Mutating a minibinder against a periplasmic heavy metal sensor

A lone tryptophan near the C-terminus marked one edge of the mostly helical site on the target, a periplasmic heavy metal sensor from Sulfurimonas. The binder was an 81-residue miniprotein with three helices. Every structure and outcome here came from a model's prediction, not from an experiment.

Target sequence: MADHKVQHINKELSHINLSEEQSNAAKEILFEFRTQLKEFKKFKDETELKKKDLFLKDYLSIHDIETLDKSVDIMAREIEKNFLTKMHSLLSIDQRISFVKYIDDWEVK

Starting binder: MRSRRRLLKLMMMEVAMISILGGNGDEEFEEEFEEPLEIAEKLVEAAENGDDNDEEIEEEFEEIEEALDSLFELFEEEDDD

Co-folded model of the target and the binder:
Amino acid sequence: MADHKVQHINKELSHINLSEEQSNAAKEILFEFRTQLKEFKKFKDETELKKKDLFLKDYLSIHDIETLDKSVDIMAREIEKNFLTKMHSLLSIDQRISFVKYIDDWEVK
Amino acid sequence: MRSRRRLLKLMMMEVAMISILGGNGDEEFEEEFEEPLEIAEKLVEAAENGDDNDEEIEEEFEEIEEALDSLFELFEEEDDD
Repeated sequence: MADHKVQHINKELSHINLSEEQSNAAKEILFEFRTQLKEFKKFKDETELKKKDLFLKDYLSIHDIETLDKSVDIMAREIEKNFLTKMHSLLSIDQRISFVKYIDDWEVK
Repeated sequence: MRSRRRLLKLMMMEVAMISILGGNGDEEFEEEFEEPLEIAEKLVEAAENGDDNDEEIEEEFEEIEEALDSLFELFEEEDDD
């Protein structure tokens, strides 16, 4: 039987029980995070189109490709840092232990 | 495809938050949460396989965005005046 990461993740997270105050704060964090993800996807898609345009030219600028890739990485890292910082402040130590089990799946390459 | 993996990683965090917020026994939420989880699984599998079928992957990202929007409305219970 193959363990799917998504199914395993859902079961681990069911052990986290937020207080009402935590839930309200988490909703605010999630709303901000979702907005940032929608902006990131749009930026990523635009960047991929720009890279296709660069590739189709007679001259391929590796510098321009690297600049585009770097800008995407920077945006993703800032969104992740903002989310992790707020989640760390929100969750108790026991809740963070449960959340860390979910985070282990982030290291898949 | 580093940018796609970055988006997927962030989306998995979003899925986790939605799961935490909705996991308090709402049967409607749990039913509606199955679709985004299945789509997320497909996206993870495609990323791990290095799948370059951009049209299918983009369609899956749009589908999961729509499914998550519906879920977000379920726990956004605030009816502000």

All mutations were made in the binder, each time on the incumbent, the best design so far. Three-letter residue names refer to the target unless marked as the binder's.

1. The first design changed glutamate 41 to histidine and aspartate 54 to serine. The glutamate, in helix 2, had rested on Val6; the aspartate, in helix 3, had no lasting contact. Following these mutations, the complex was predicted to be about equally stable. The histidine lay against Trp106 instead, apparently an even trade, and the serine stayed clear. The starting binder remained the incumbent.

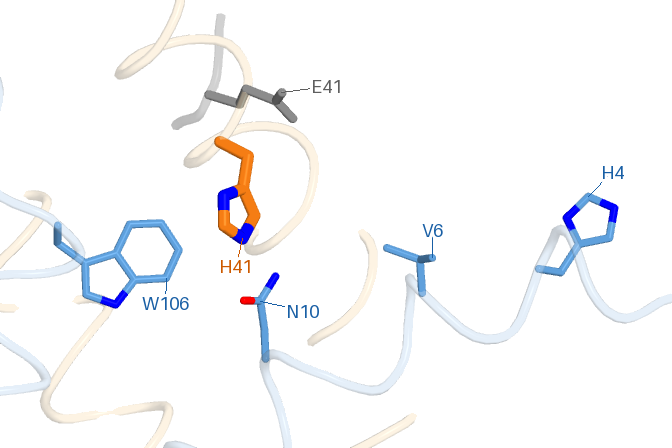
Glutamate 41 to histidine near Val6, Asn10 and Trp106, with the old side chain gray, the new one orange and target residues blue. Each close-up shows one of several predicted models, with close polar atoms joined by dashes; the discussion ignores those that don't recur across predictions.

2. Next came arginine 4 to aspartate and aspartate 54 to proline. The arginine, in helix 1, had only grazed Lys44. Set against the incumbent, the variant's predicted binding was superior. The new aspartate formed a salt bridge with Lys44, despite nearby Glu48, while the proline made no lasting contact. Replacing a like charge with an opposite one plausibly helped, though neither mutation was tested alone. Both were carried forward.

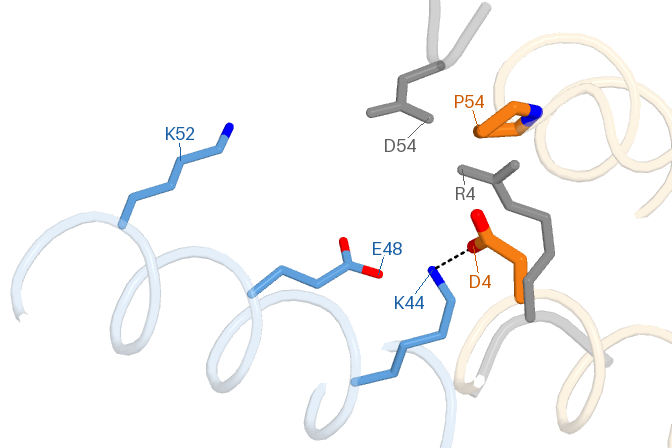
Arginine 4 to aspartate and aspartate 54 to proline, with Lys44, Glu48 and Lys52.

3. This design changed leucine 10 to phenylalanine and leucine 37 to glutamine. Leucine 10 had sat among Phe33, Leu37, Phe40, Ala76 and Ile79, while the binder's Leu37 lacked a regular partner. Modelled binding worsened sharply. The phenylalanine kept those neighbors and reached Glu80, the glutamine brushed Asn10, and the binder's Ser3 lost its hydrogen bond to Glu48. The ring may have been too bulky for the pocket.

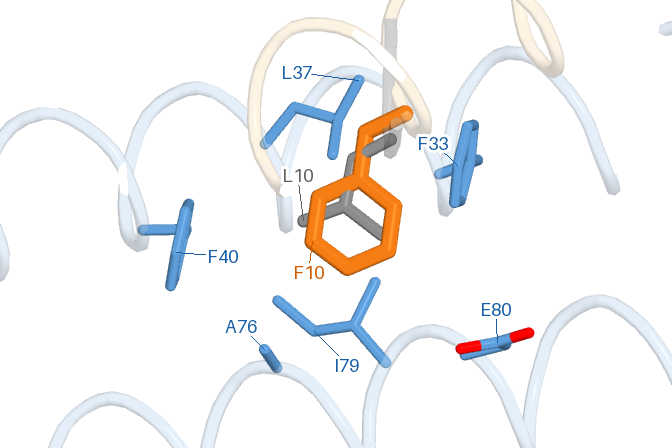
Leucine 10 to phenylalanine among Phe33, Leu37, Phe40, Ala76, Ile79 and Glu80.

4. The mutations were leucine 21 to alanine and aspartate 69 to glutamate. The leucine had covered Ala26 and Lys27, and the aspartate had paired with Arg34 and Lys38. Affinity was estimated to be lower than the incumbent's. Alanine no longer reached the target, and glutamate kept the Arg34 bridge but not the Lys38 one. Either loss could have mattered.

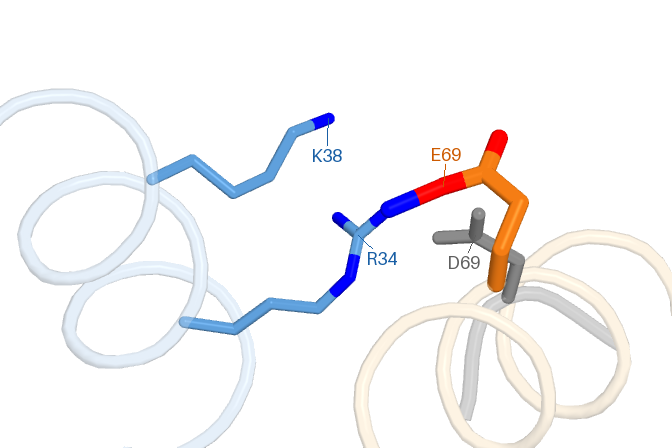
Aspartate 69 to glutamate beside Arg34 and Lys38.

5. Methionine 12 to aspartate was paired with leucine 68 to aspartate. The methionine had leaned on Trp106, with a backbone hydrogen bond to Tyr102; the leucine had lain along Arg34. Calculations indicated that the pair strongly disfavored complex formation. Position 12 kept its hydrogen bond but left Trp106. Aspartate 68 bridged to Arg34, while the binder's Glu65 and Asp69 lost their bridges to it, suggesting that the acids competed for one arginine.

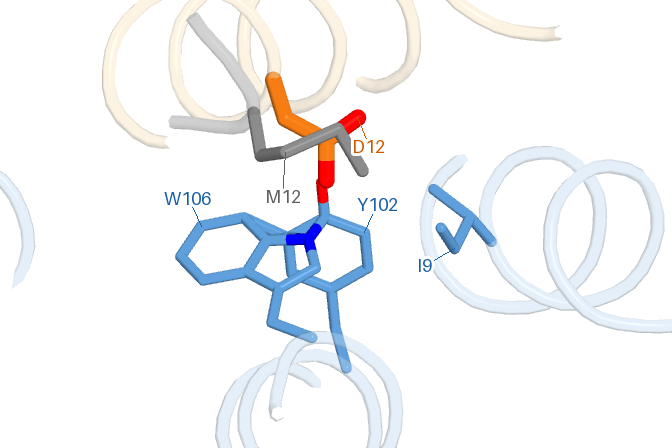
Methionine 12 to aspartate near Ile9, Tyr102 and Trp106.

6. This design changed arginine 6 to tryptophan and lysine 42 to glutamine. The arginine had touched Phe40 and Ala76 and formed a salt bridge with Asp73; the lysine had no lasting contact. Following these mutations, the modelled complex was more stable. Tryptophan retained Phe40 and Ala76, added Arg77 and hydrogen-bonded to Asp73. A broad ring with a hydrogen-bond donor probably suited this partly polar patch, though the glutamine, still off the interface, may have contributed. Both were carried forward, although the binder's Asp4 lost its bridge to Lys44.

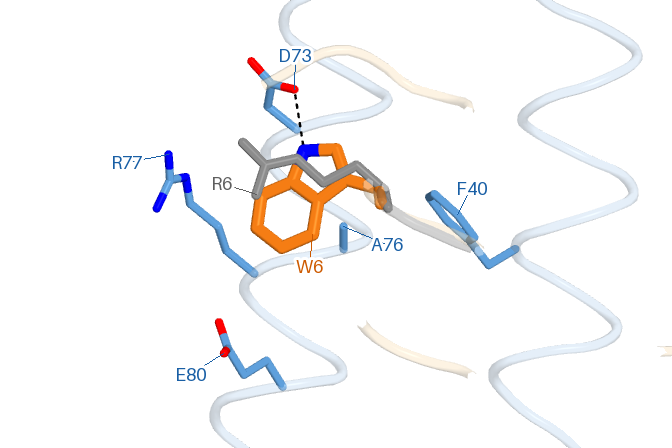
Arginine 6 to tryptophan with Phe40, Asp73, Ala76, Arg77 and Glu80.

7. Next were valine 15 to isoleucine and glutamate 60 to leucine. The valine had touched Trp106, while the glutamate lay outside the interface. Against the incumbent, predicted binding was inferior. Neither new side chain held a contact, so the larger isoleucine perhaps fitted poorly beside Trp106.

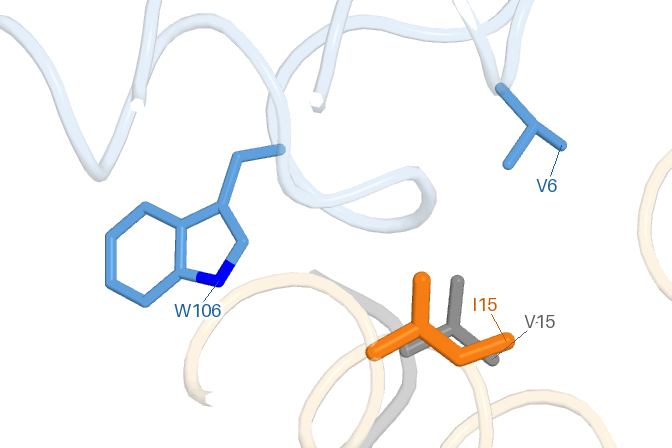
Valine 15 to isoleucine near Val6 and Trp106.

8. The mutations were glutamate 14 to methionine and isoleucine 20 to leucine. The glutamate had lain against Phe33 and Leu37, the isoleucine against Ile16, Phe99 and Tyr102. Modelled binding held roughly level. Methionine added Arg34, and leucine exchanged the aromatic partners for Leu13 and Leu18. Gains and losses may have cancelled, and the incumbent stayed.

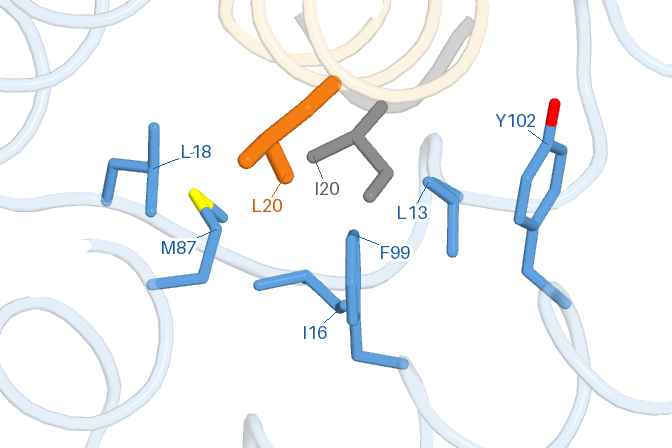
Isoleucine 20 to leucine with Leu13, Ile16, Leu18, Phe99 and Tyr102.

9. This design changed methionine 12 to lysine and alanine 16 to aspartate. Both residues had touched Trp106, and the alanine also Ile103. Affinity was estimated to be lower than the incumbent's. Lysine kept Trp106 and hydrogen-bonded to the Asp105 backbone. Aspartate hydrogen-bonded to Trp106 and met Tyr102, but left Ile103 and sat near the like charge of Asp105. Charge in this largely nonpolar spot likely cost more than the hydrogen bonds returned.

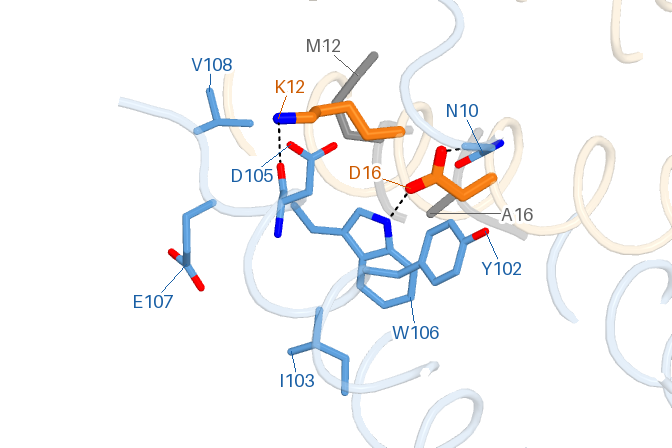
Alanine 16 to aspartate and methionine 12 to lysine, with Tyr102, Ile103, Asp105 and Trp106.

10. Glutamate 14 to histidine came with alanine 47 to lysine. The glutamate had touched Phe33 and Leu37, and the alanine Val108. Calculations indicated that complex formation was heavily disfavored. Histidine added Leu30 and Arg34, but Val108 lost contact with both position 47 and the binder's Leu8. The long, charged lysine may have displaced the target's tail.

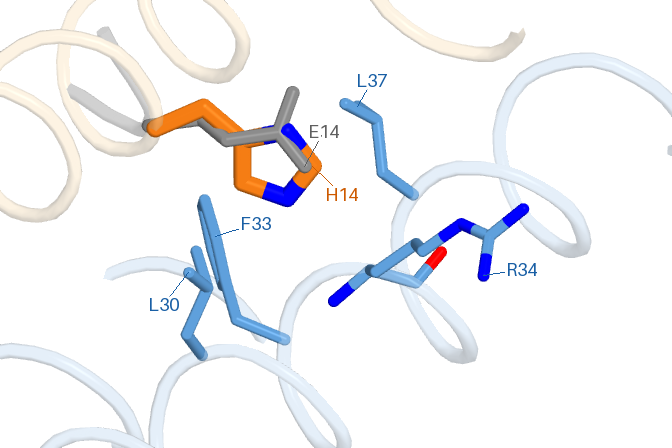
Glutamate 14 to histidine with Leu30, Phe33, Arg34 and Leu37.

11. The next mutations were aspartate 4 to arginine and phenylalanine 61 to methionine. The aspartate had only skimmed Lys44, whereas the phenylalanine had spanned Leu37, Lys38 and Lys41. Following these mutations, the predicted complex was much less stable. Neither replacement held a contact. Losing the ring's packing was a likely cause, though the reversal also undid part of design 2.

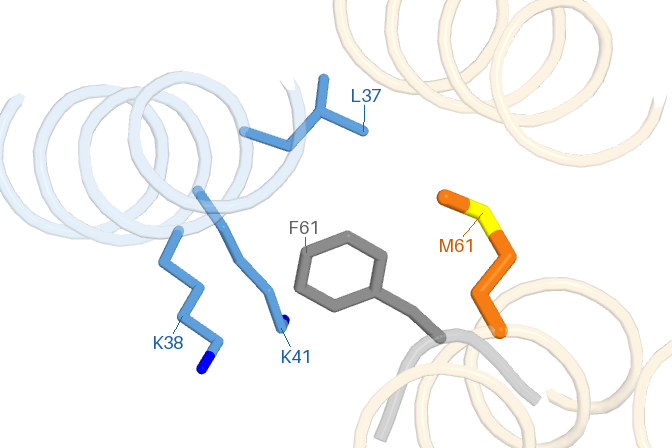
Phenylalanine 61 to methionine beside Leu37, Lys38 and Lys41.

12. This design changed glutamate 14 to serine and glutamate 48 to valine. The first had rested on Phe33 and Leu37; the second had touched Val108 and Lys109, hydrogen-bonding to the latter's backbone. Against the incumbent, predicted binding was far inferior. Both shorter residues made only glancing contacts, the binder shifted, and its Ser3 and Trp6 lost their hydrogen bonds. Removing supports on two helices may have let it slide.

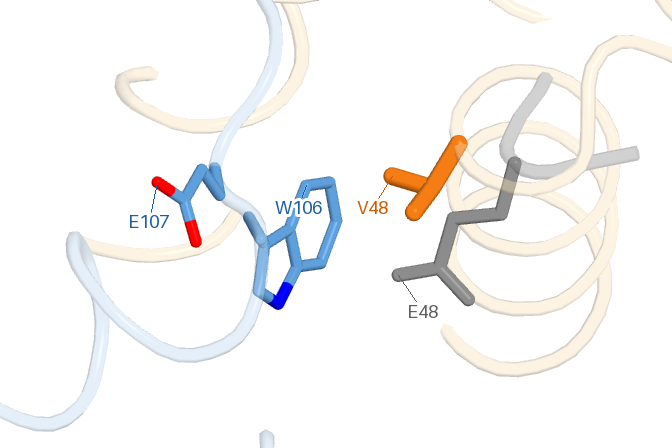
Glutamate 48 to valine near Trp106 and Glu107, with the old binder laid onto the new pose.

13. Glutamate 14 to arginine was combined with glutamate 62 to tyrosine. The former had contacted Phe33 and Leu37, and the latter had just reached Lys41. Modelled binding worsened. Tyrosine lay against Lys41 and hydrogen-bonded to it, but arginine left Leu37 and sat beside Arg34, where repulsion plausibly outweighed that gain.

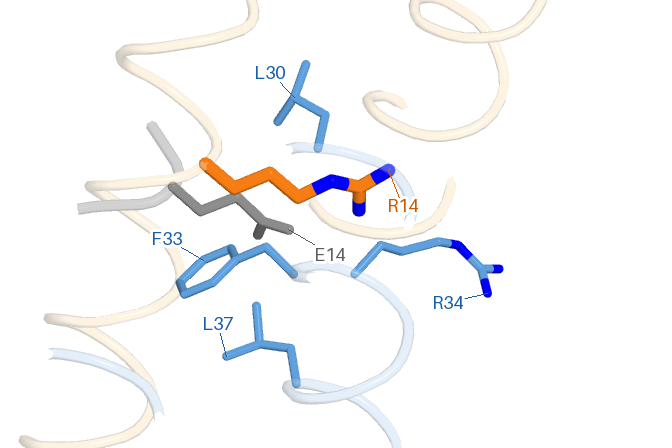
Glutamate 14 to arginine with Leu30, Phe33, Arg34 and Leu37.

14. The mutations were isoleucine 20 to leucine and glutamate 58 to tryptophan. The isoleucine had touched Ile16, Phe99 and Tyr102; the glutamate had bridged to Lys41, close to Asp45. Estimated affinity fell far below the incumbent's. Leucine kept Ile16 and met Leu18 but lost both aromatics, and tryptophan touched Lys41 without a salt bridge. Since design 8 tolerated the same leucine, suspicion fell on position 58, although methionine 14 might have compensated there.

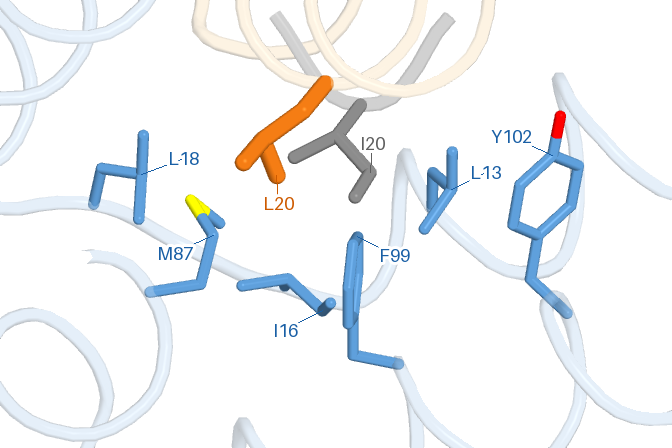
Isoleucine 20 to leucine among Leu13, Ile16, Leu18, Met87, Phe99 and Tyr102.

15. This design changed leucine 7 to arginine and leucine 37 to valine. The first had lain across Phe40, Lys41 and Lys44, the second on Trp106. Calculations indicated that the pair strongly disfavored complex formation. Arginine kept those partners but brought positive charge beside Lys44, while valine traded Trp106 for Lys5 and Ile9. Repulsion and lost aromatic packing were both plausible costs.

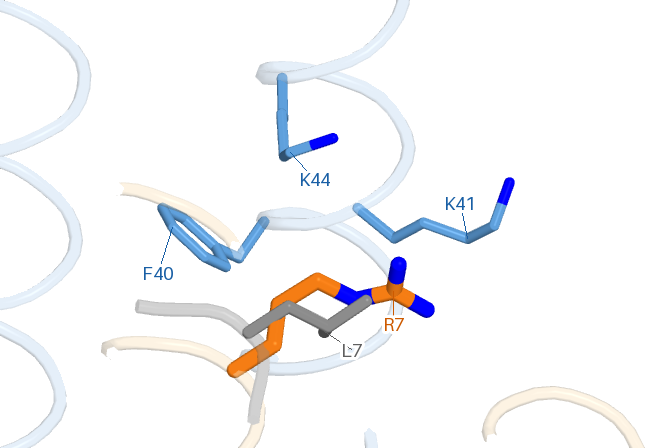
Leucine 7 to arginine beside Phe40, Lys41 and Lys44.

16. Glycine 23 to alanine accompanied leucine 68 to aspartate. The glycine had made a backbone hydrogen bond to His15, and the leucine had lain along Arg34. Following these mutations, the modelled complex was far less stable. Alanine touched Ser14 but lost the hydrogen bond, and aspartate again bridged to Arg34. Together with design 5, this suggested that the bridge was a poor substitute for leucine, though the aspartate was never tested alone.

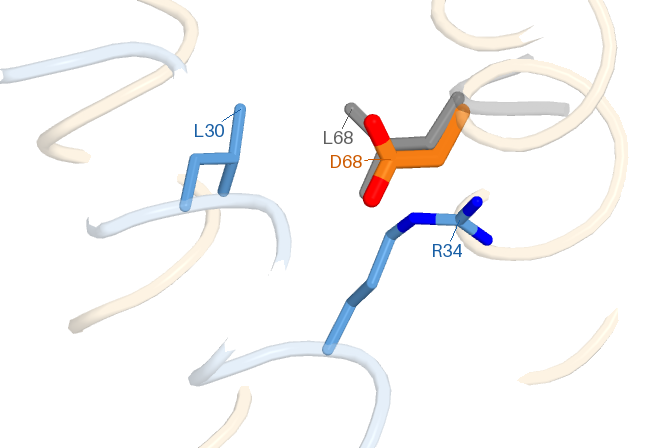
Leucine 68 to aspartate near Leu30 and Arg34.

17. Next came leucine 7 to tyrosine and alanine 47 to tyrosine. The leucine had touched Phe40, Lys41 and Lys44, and the alanine Val108. Against the incumbent, predicted binding was markedly inferior. Tyrosine 7 kept those partners and added Leu37, whereas tyrosine 47 lost Val108. As in design 10, a large residue at position 47 seemed not to fit.

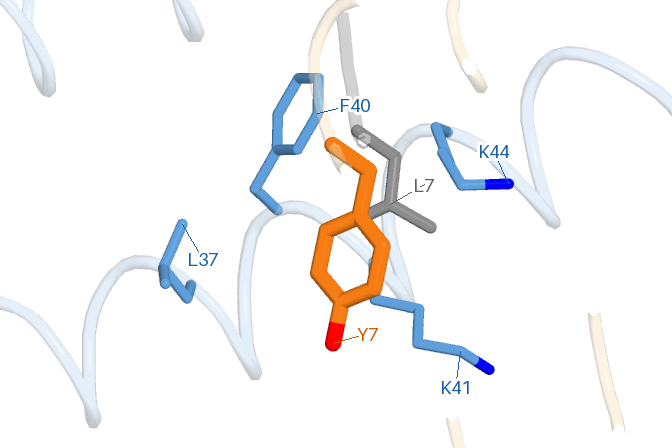
Leucine 7 to tyrosine with Leu37, Phe40, Lys41 and Lys44.

18. The mutations were methionine 13 to lysine and phenylalanine 29 to methionine. The methionine had nestled among Phe33, Glu80, Phe83, Leu84 and Ile103; the phenylalanine had covered Lys27 and Leu30. Modelled binding roughly held. Lysine gave up Leu84 and Ile103 but formed a salt bridge with Glu80, perhaps offsetting those losses. Position 29 left the interface at no obvious cost, which the contacts did not explain. The incumbent stayed.

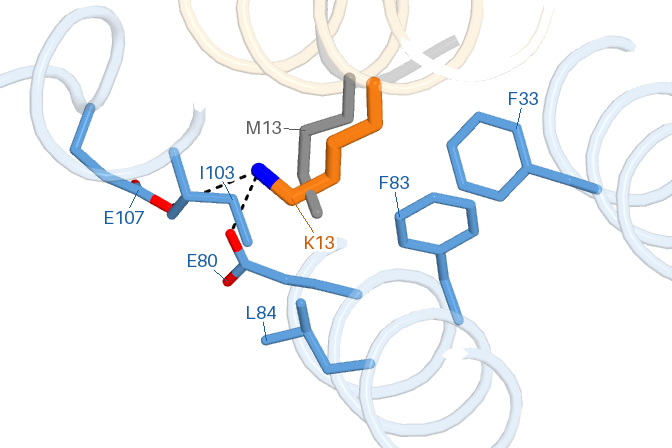
Methionine 13 to lysine with Phe33, Glu80, Phe83, Leu84 and Ile103.

19. This design changed serine 3 to glycine and leucine 37 to glutamine. The serine had touched Lys44 and hydrogen-bonded to Glu48, and the leucine had rested on Trp106. Affinity was estimated to be lower than the incumbent's. Both replacements merely brushed the target. The missing hydroxyl and the lost nonpolar packing could each have contributed.

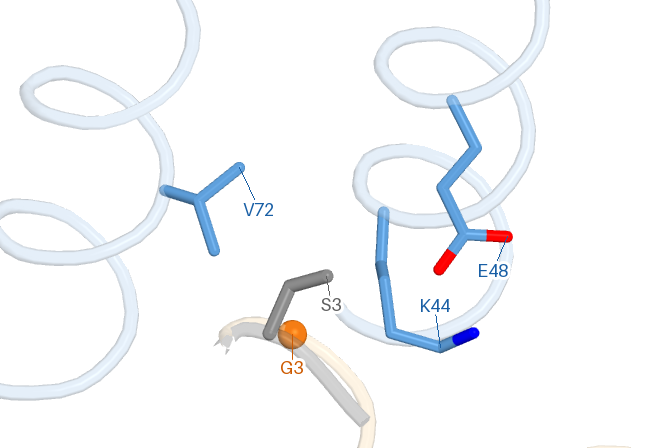
Serine 3 to glycine near Lys44, Glu48 and Val72.

The best overall was design 6, carrying arginine 4 to aspartate, arginine 6 to tryptophan, lysine 42 to glutamine and aspartate 54 to proline. Its predicted binding was far better than the starting binder's, and its interface was modelled with confidence.

Final binder: MRSDRWLLKLMMMEVAMISILGGNGDEEFEEEFEEPLEIAEQLVEAAENGDDNPEEIEEEFEEIEEALDSLFELFEEEDDD

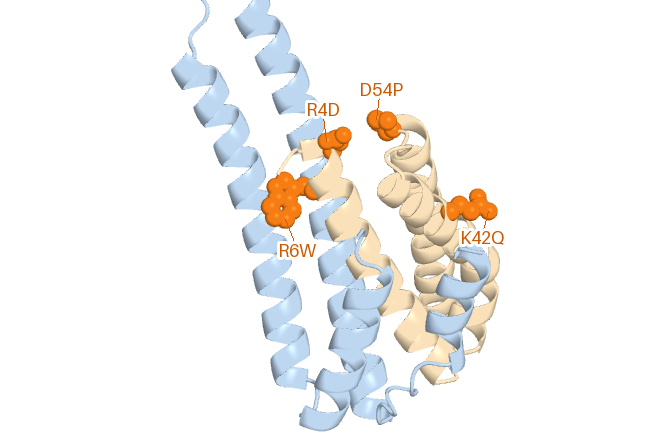
The final complex, with the target pale blue, the binder pale orange and side chains that differ from the start as orange spheres.

Because mutations came in pairs, the preferences at single positions remained inferences. The predictions favored a largely nonpolar face on binder helix 1: tryptophan at 6 between Phe40 and Asp73, leucines at 7 and 10 around Phe40, and methionine, valine and alanine at 12, 15 and 16 against Trp106. Position 13 accepted methionine or a lysine able to reach Glu80, and position 14 glutamate or methionine. The binder's Met17, never varied, sat against Leu30, Phe83 and Met87, with its Ile20 and Leu21 extending that face.

On helix 2, the predictions favored leucine at 37 against Trp106, a small residue at 47 beside Val108, and glutamate at 48 holding the target's tail. On helix 3, they favored phenylalanine at 61 and leucine at 68, with acids at 58, 65 and 69 facing Lys41 and Arg34. The backbone and side-chain hydrogen bonds of the binder's Gly23 and Ser3, respectively, also appeared worth keeping. The predictions argued against positive charge near Lys44 or Arg34, acids at 12, 16 or 68, and extra bulk at 10 or 47, even when a mutation brought new contacts.